The target was bacterial glutamate racemase, with the sequence: MNGSSIGIMDSGIGGLTVHNHIKALLPRERLIYVADTVYCPYGTKTVEAIRHRCKVITRFLLDQNCKIIVIACNTATAAAIETLRETFRDTLIVGMEPAVKPAVLHTQSGIVGVLATKGTFKGSLYHRTLATFAGQVHVLEQVGEGWVEAVERGAFDTPETEEMVRKTIKPMLDAGVDHLVLGCTHYPFLVPVIRRIAGSGVVIVDPAPAVARRVASLLSEKGWLAGDDSKTGEDLYYSSCKDTSVLPSAVPNTAKGGIINWRPYTFENMS

The starting design was a 71-residue minibinder, with the sequence: DDDDDERELDIEMELEYIVKNENDPKEYLKAFKRYKITEKQFERFVKIRGGKNPEIRELLLEAYDEYEKER

The site combined a largely nonpolar patch (A99, P102, V203, V205, P209, A210 and V211) with H106, H179 and a set of charged residues, including R85, E97, K101, R128, R213 and R214. Helix 1 of the binder supplied most of the contacts, while helix 2 touched target K101 and L105, and helix 3 met target R213, A216 and S217. All structures and changes in binding described here were computational predictions, not measurements. Each design was compared with the parent sequence, meaning the best design up to that point.

## Design 1: D5K and E12I

The helix 1 pair D5K and E12I was computed to be strongly unfavorable. Binder D5 had formed salt bridges with target R85 and R214, and binder E12 had rested against target A210 and R213, but the variant could not be placed reliably. Removing two acids and adding a lysine probably suited this arginine-rich surface poorly, although the substitutions were not separated.

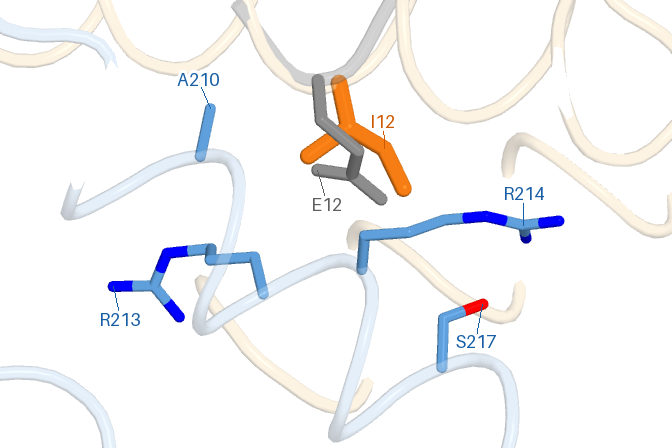
E12I is overlaid on the parent pose near target A210, R213, R214 and S217, with the old side chain gray, the new one orange and target residues blue. Throughout, dashed lines are the polar contacts of just the one model drawn; the description keeps to bonds found in a majority of the models.

## Design 2: N21R

N21R, late in helix 1, was computed to be unfavorable. The asparagine had only grazed target V203, and the arginine did little more, brushing V203 and I204. Binder D10 gained a salt bridge to target K101, but binder Y17 lost its packing against V205, and hydrogen bonds from binder E22 and I48 to target H106 and R213 disappeared. The cost may therefore have been indirect.

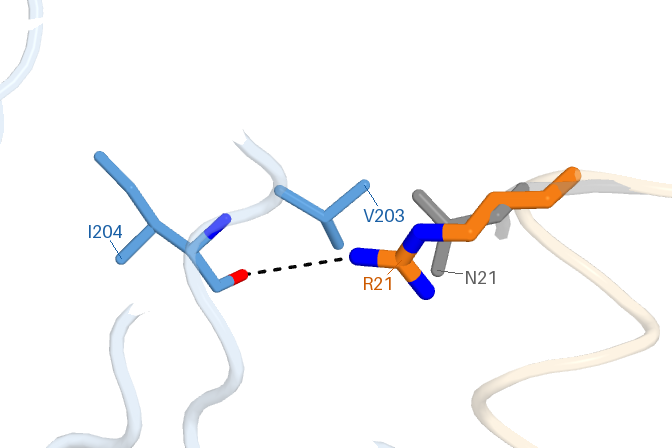
N21R is shown beside target V203 and I204.

## Design 3: D10W, Y17S and R34F

Together, D10W, Y17S and R34F were computed to be highly unfavorable, and no dependable binding pose emerged. In the parent sequence, D10 lay near target E97, and R34, on helix 2, touched target L105. Binder Y17 nestled among target P102, H106, H179, V203 and V205, hydrogen bonding to H179. A serine could hardly have filled that space, though either new aromatic residue might also have contributed.

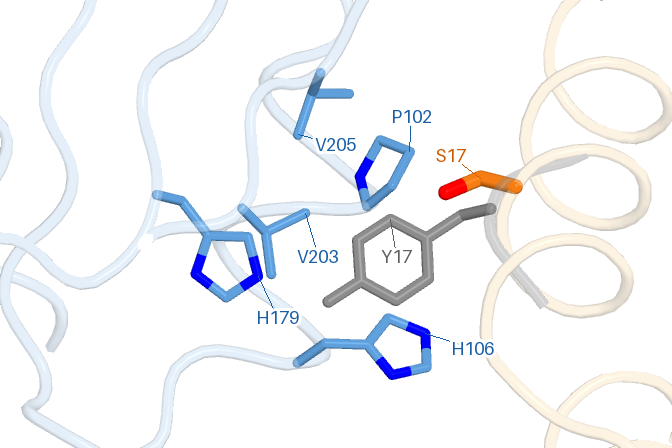
Y17S is overlaid on the parent pose among target P102, H106, H179, V203 and V205.

## Design 4: M13G and Y17V

The combination of M13G and Y17V was also computed to be strongly unfavorable. Binder M13 had covered target A99, P102 and A210, one helical turn from binder Y17, and the variant had no well-defined position on the target. Shrinking both residues presumably left the nonpolar patch poorly covered, and glycine may also have destabilized helix 1.

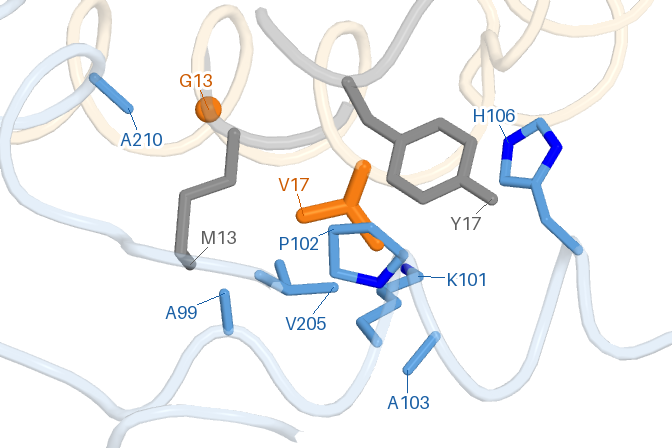
M13G and Y17V are overlaid on the parent pose near target A99, P102, H106, V205 and A210.

## Design 5: D5E and K20Q

D5E with K20Q, both in helix 1, was computed to be favorable. The longer acid at position 5 kept the salt bridge to target R214, gave up the one to R85, and packed against both arginines. Position 20 remained peripheral, exchanging a glancing contact with target I204 for one with P209. Elsewhere, binder D10 gained packing and a salt bridge with target K101, while binder L9 lost contact with A210. Neither substitution could be credited alone, and both entered the new parent sequence.

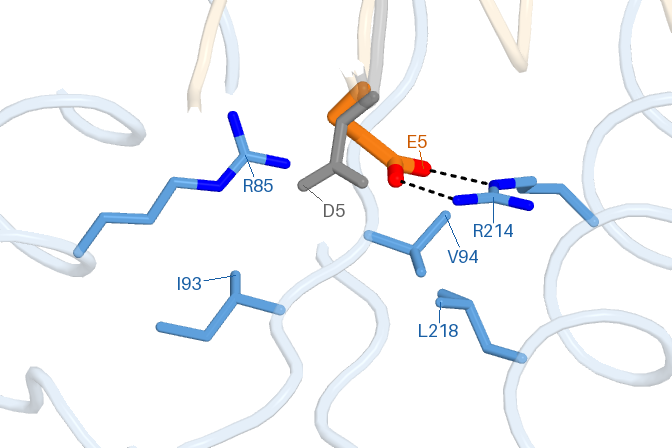
D5E is shown with target R85, V94, R214 and L218.

## Design 6: E12Y

In this parent sequence, E12Y was computed to be strongly unfavorable. The tyrosine retained the glutamate's packing against target A210, R213 and R214 and added packing and a hydrogen bond with S217. Near the start of helix 1, binder E5 lost its contact with target R85, and binder D2 and E6 no longer lay close to target acids. These changes did not explain so large a penalty.

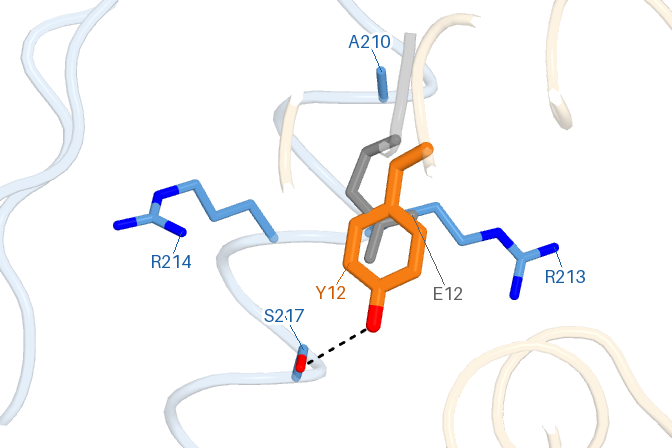
E12Y is shown against target A210, R213, R214 and S217.

## Design 7: E8H

The helix 1 substitution E8H was computed to be neutral and was not retained. Histidine still lay against target R214 but lacked the glutamate's salt bridge, suggesting that this charge pair contributed little as long as the packing remained.

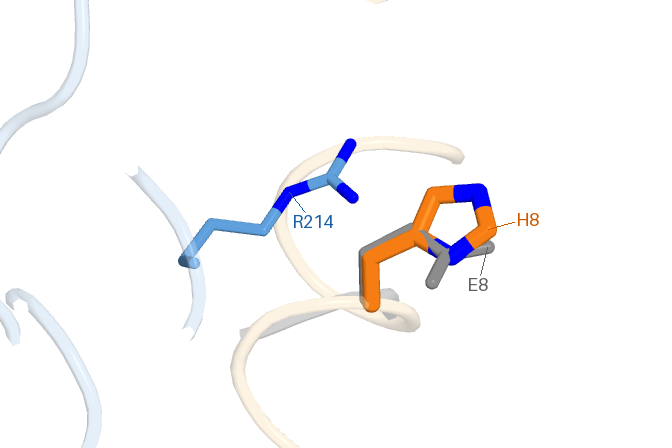
E8H is shown next to target R214.

## Design 8: E27M

E27M, in helix 2, made essentially no computed difference, and the parent sequence stood. Both side chains merely skimmed target H106, so exchanging a charged group for a nonpolar one probably had little opportunity to affect the interface.

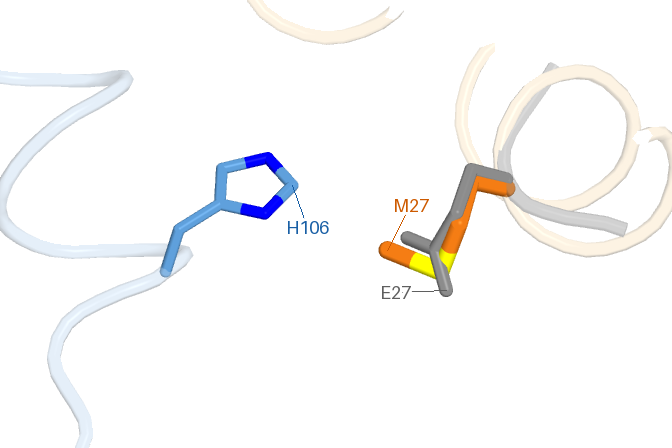
E27M is shown near target H106.

## Design 9: R49Y and K52V

Introducing R49Y in helix 3 and K52V in the following loop was computed to be unfavorable. Tyrosine preserved the packing against target R213 and removed a close approach of positive charges, which might have been expected to help. However, the backbone hydrogen bond between binder I48 and R213 was lost, as was the faint contact of binder position 52 with target A24. Either substitution could have been responsible.

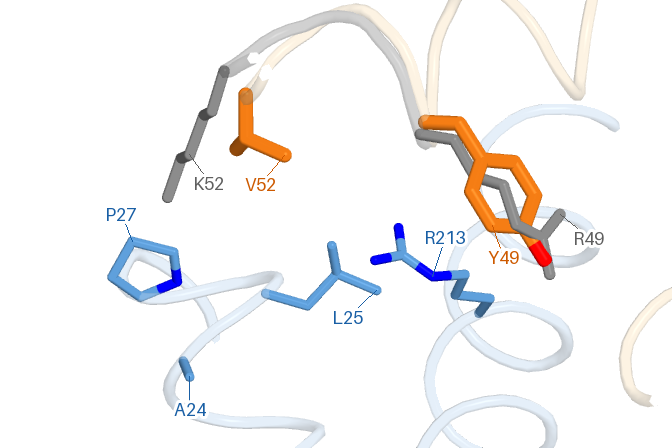
R49Y and K52V are shown with target A24, L25, P27 and R213.

## Design 10: Y17T

On its own, Y17T was computed to be severely unfavorable, leaving the binder without a reliable pose. Threonine has a hydroxyl group but probably could neither reach target H179 nor replace the ring's packing against P102, H106, V203 and V205. This design isolated position 17 and suggested that losing the tyrosine could have sufficed to explain designs 3 and 4.

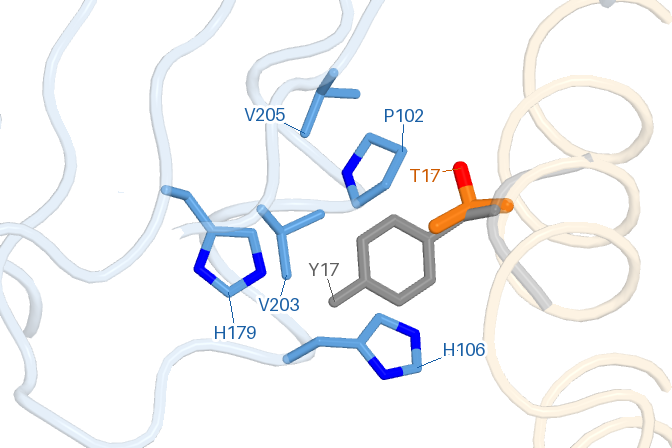
Y17T is overlaid on the parent pose among target P102, H106, H179, V203 and V205.

## Design 11: V19M, K47E and R49F

V19M in helix 1, with K47E and R49F in helix 3, was computed to be favorable. Binder F49 kept the packing against target R213 without the arginine's like charge, M19 just reached the same residue, and position 47 lost a marginal contact with target S220. Binder E12 gained a salt bridge to target R214 and a hydrogen bond to S217, and binder Y35 gained a hydrogen bond to K101, while binder D2 and E5 lost contacts with R85. Reduced repulsion around R213 was a plausible cause, but no substitution was tested separately. All three were carried forward.

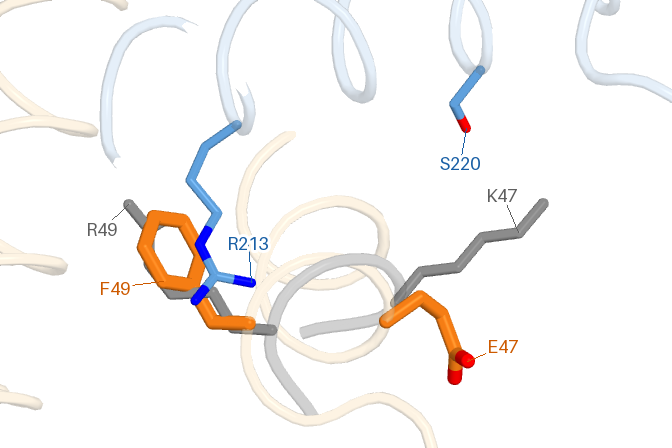
R49F and K47E are shown beside target R213 and S220.

## Design 12: E5D

The reversion E5D was computed to be neutral. In the parent sequence, E5 now made only slight contact with target R214, whereas aspartate formed salt bridges with R85 and R214, along with packing and a backbone hydrogen bond to the latter. Binder D2 also regained its bridge to R85. These additions brought no predicted benefit, so either acid appeared adequate, and E5 was kept.

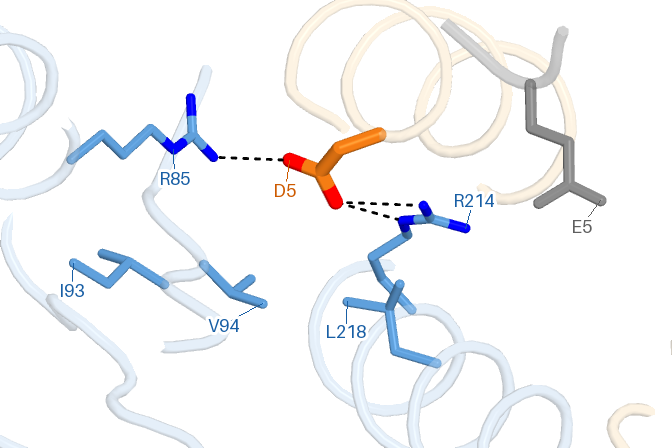
E5D is shown near target R85, V94, R214 and L218, with the parent binder overlaid on the new pose.

## Design 13: E12Y

Repeated in the current parent sequence, E12Y was computed to be favorable and was adopted. Tyrosine gave up the salt bridge to target R214, kept the packing against R213 and R214 and the hydrogen bond to S217, and added packing against S217. Binder D2 and E5 recovered contacts with target R85, although binder M13 lost packing against E97 and P102, and binder R44 lost its hydrogen bond to S217.

The tyrosine's contacts resembled those in design 6 and did not explain the reversal. The two backgrounds differed only by V19M, K47E and R49F, which may have changed how the binder accommodated a ring beside target R213.

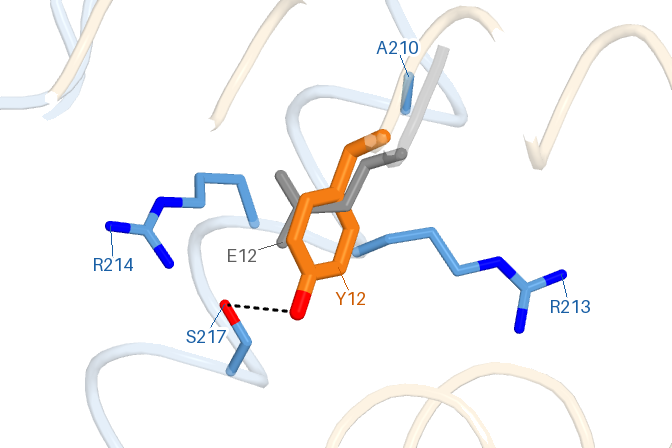
E12Y is shown among target A210, R213, R214 and S217.

## Design 14: Y12R

Y12R was computed to be strongly unfavorable, and the complex could no longer be modelled with confidence. The substitution replaced a ring lying against target R213, R214 and S217 with a positively charged side chain. Repulsion from the two target arginines was a likely cause.

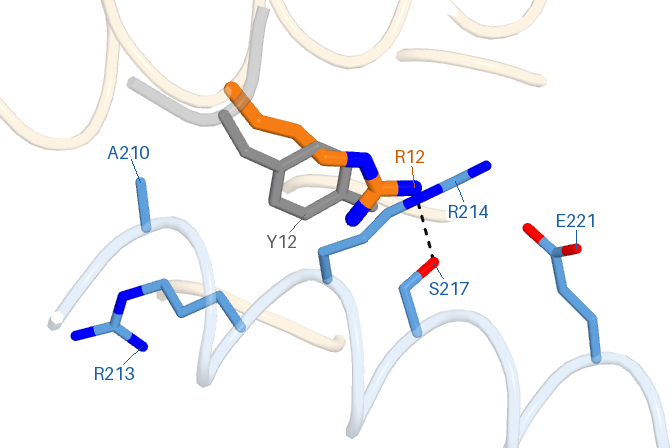
Y12R is shown with target A210, R213, R214, S217 and E221.

## Design 15: R44H and F49I

The helix 3 substitutions R44H and F49I were jointly computed to be unfavorable. Binder R44 had lain against target S217, S220 and E221 and hydrogen bonded to S220, whereas histidine left S220 and bonded to S217 and E221. Binder I49 still touched target R213. In helix 1, E5 traded packing for a salt bridge with target R85, L9 shifted from target R214 to A210, and E8 approached the like-charged target E221. That repulsion, or the loss of a flat ring against R213, may have outweighed the new polar contacts.

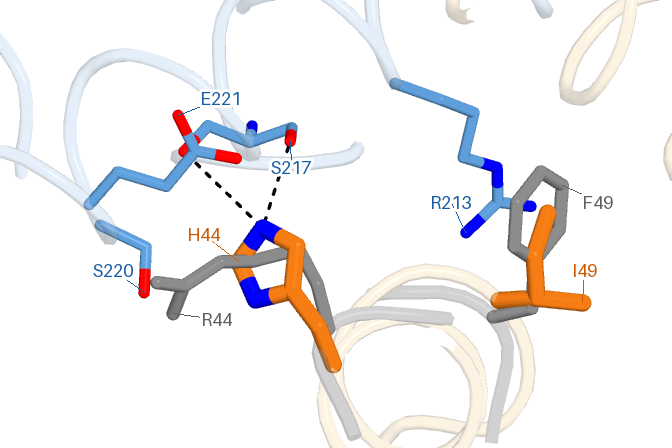
R44H and F49I are shown against target R213, S217, S220 and E221.

## Design 16: E6H, D10E and F49W

Taken together, E6H, D10E and F49W were computed to be neutral, and none was retained. Binder H6 replaced a like-charge approach to target E97 with a hydrogen bond but lost the salt bridge to R128. Binder E10 kept the bridge to target K101 without the packing, and no longer lay close to E97. Binder W49 still rested on target R213, while binder L9 lost contact with R214. Gains and losses may have cancelled, or each may have been small.

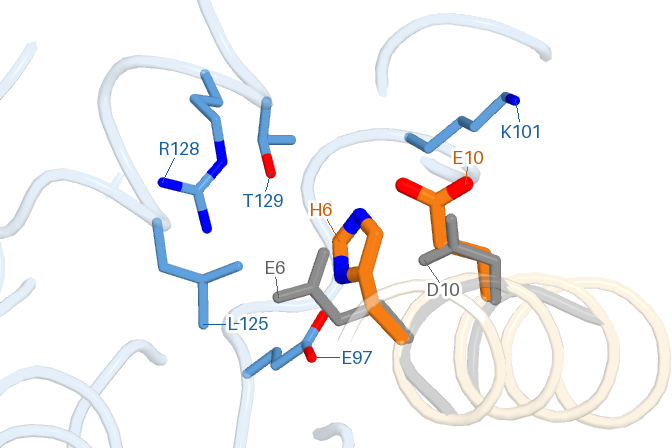
E6H and D10E are shown with target E97, K101, L125 and R128.

## The final design and the preferences of the site

Design 13 was the best overall, with the sequence: DDDDEERELDIYMELEYIMQNENDPKEYLKAFKRYKITEKQFERFVEIFGGKNPEIRELLLEAYDEYEKER

It carried D5E, E12Y, V19M, K20Q, K47E and R49F, a set computed to be strongly favorable relative to the start. In its confidently predicted interface, binder M19 packed against target R213 and binder E47 hydrogen bonded to target S220.

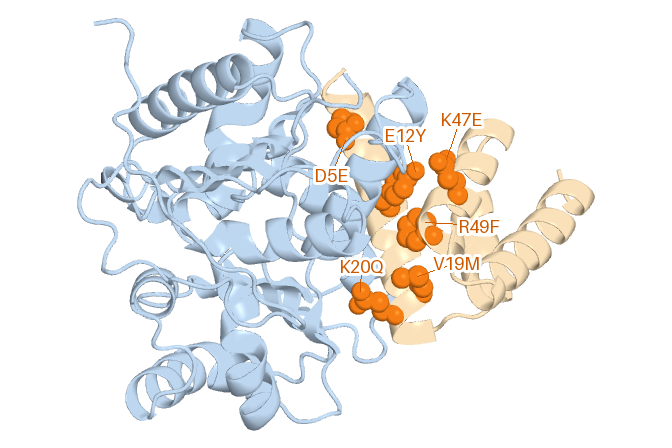
The final complex is shown with the target pale blue, the binder pale orange and the side chains that differ from the start as orange spheres.

The predictions favored a helix presenting large side chains to the target's nonpolar patch. The clearest case was binder Y17, with its ring among target P102, H106, V203 and V205 and a hydrogen bond to H179. Binder L9 and M13 extended this packing, although neither was varied alone. Around them, binder acids at positions 2, 5, 6, 8, 10 and 16 paired with the target's basic residues, with some latitude: position 5 accepted either acid, and position 8 tolerated histidine.

Along target R213 to E221, the preferred arrangement had binder R44 reaching S220, with I48 and an aromatic residue at position 49 against R213, though a ring there did not guarantee improvement. Tyrosine at binder position 12 was favored only in the background containing M19, E47 and F49. The predictions argued against small residues at position 17, against added positive charge facing target R85, R213 and R214, and against assuming that a substitution would behave alike in different parent sequences.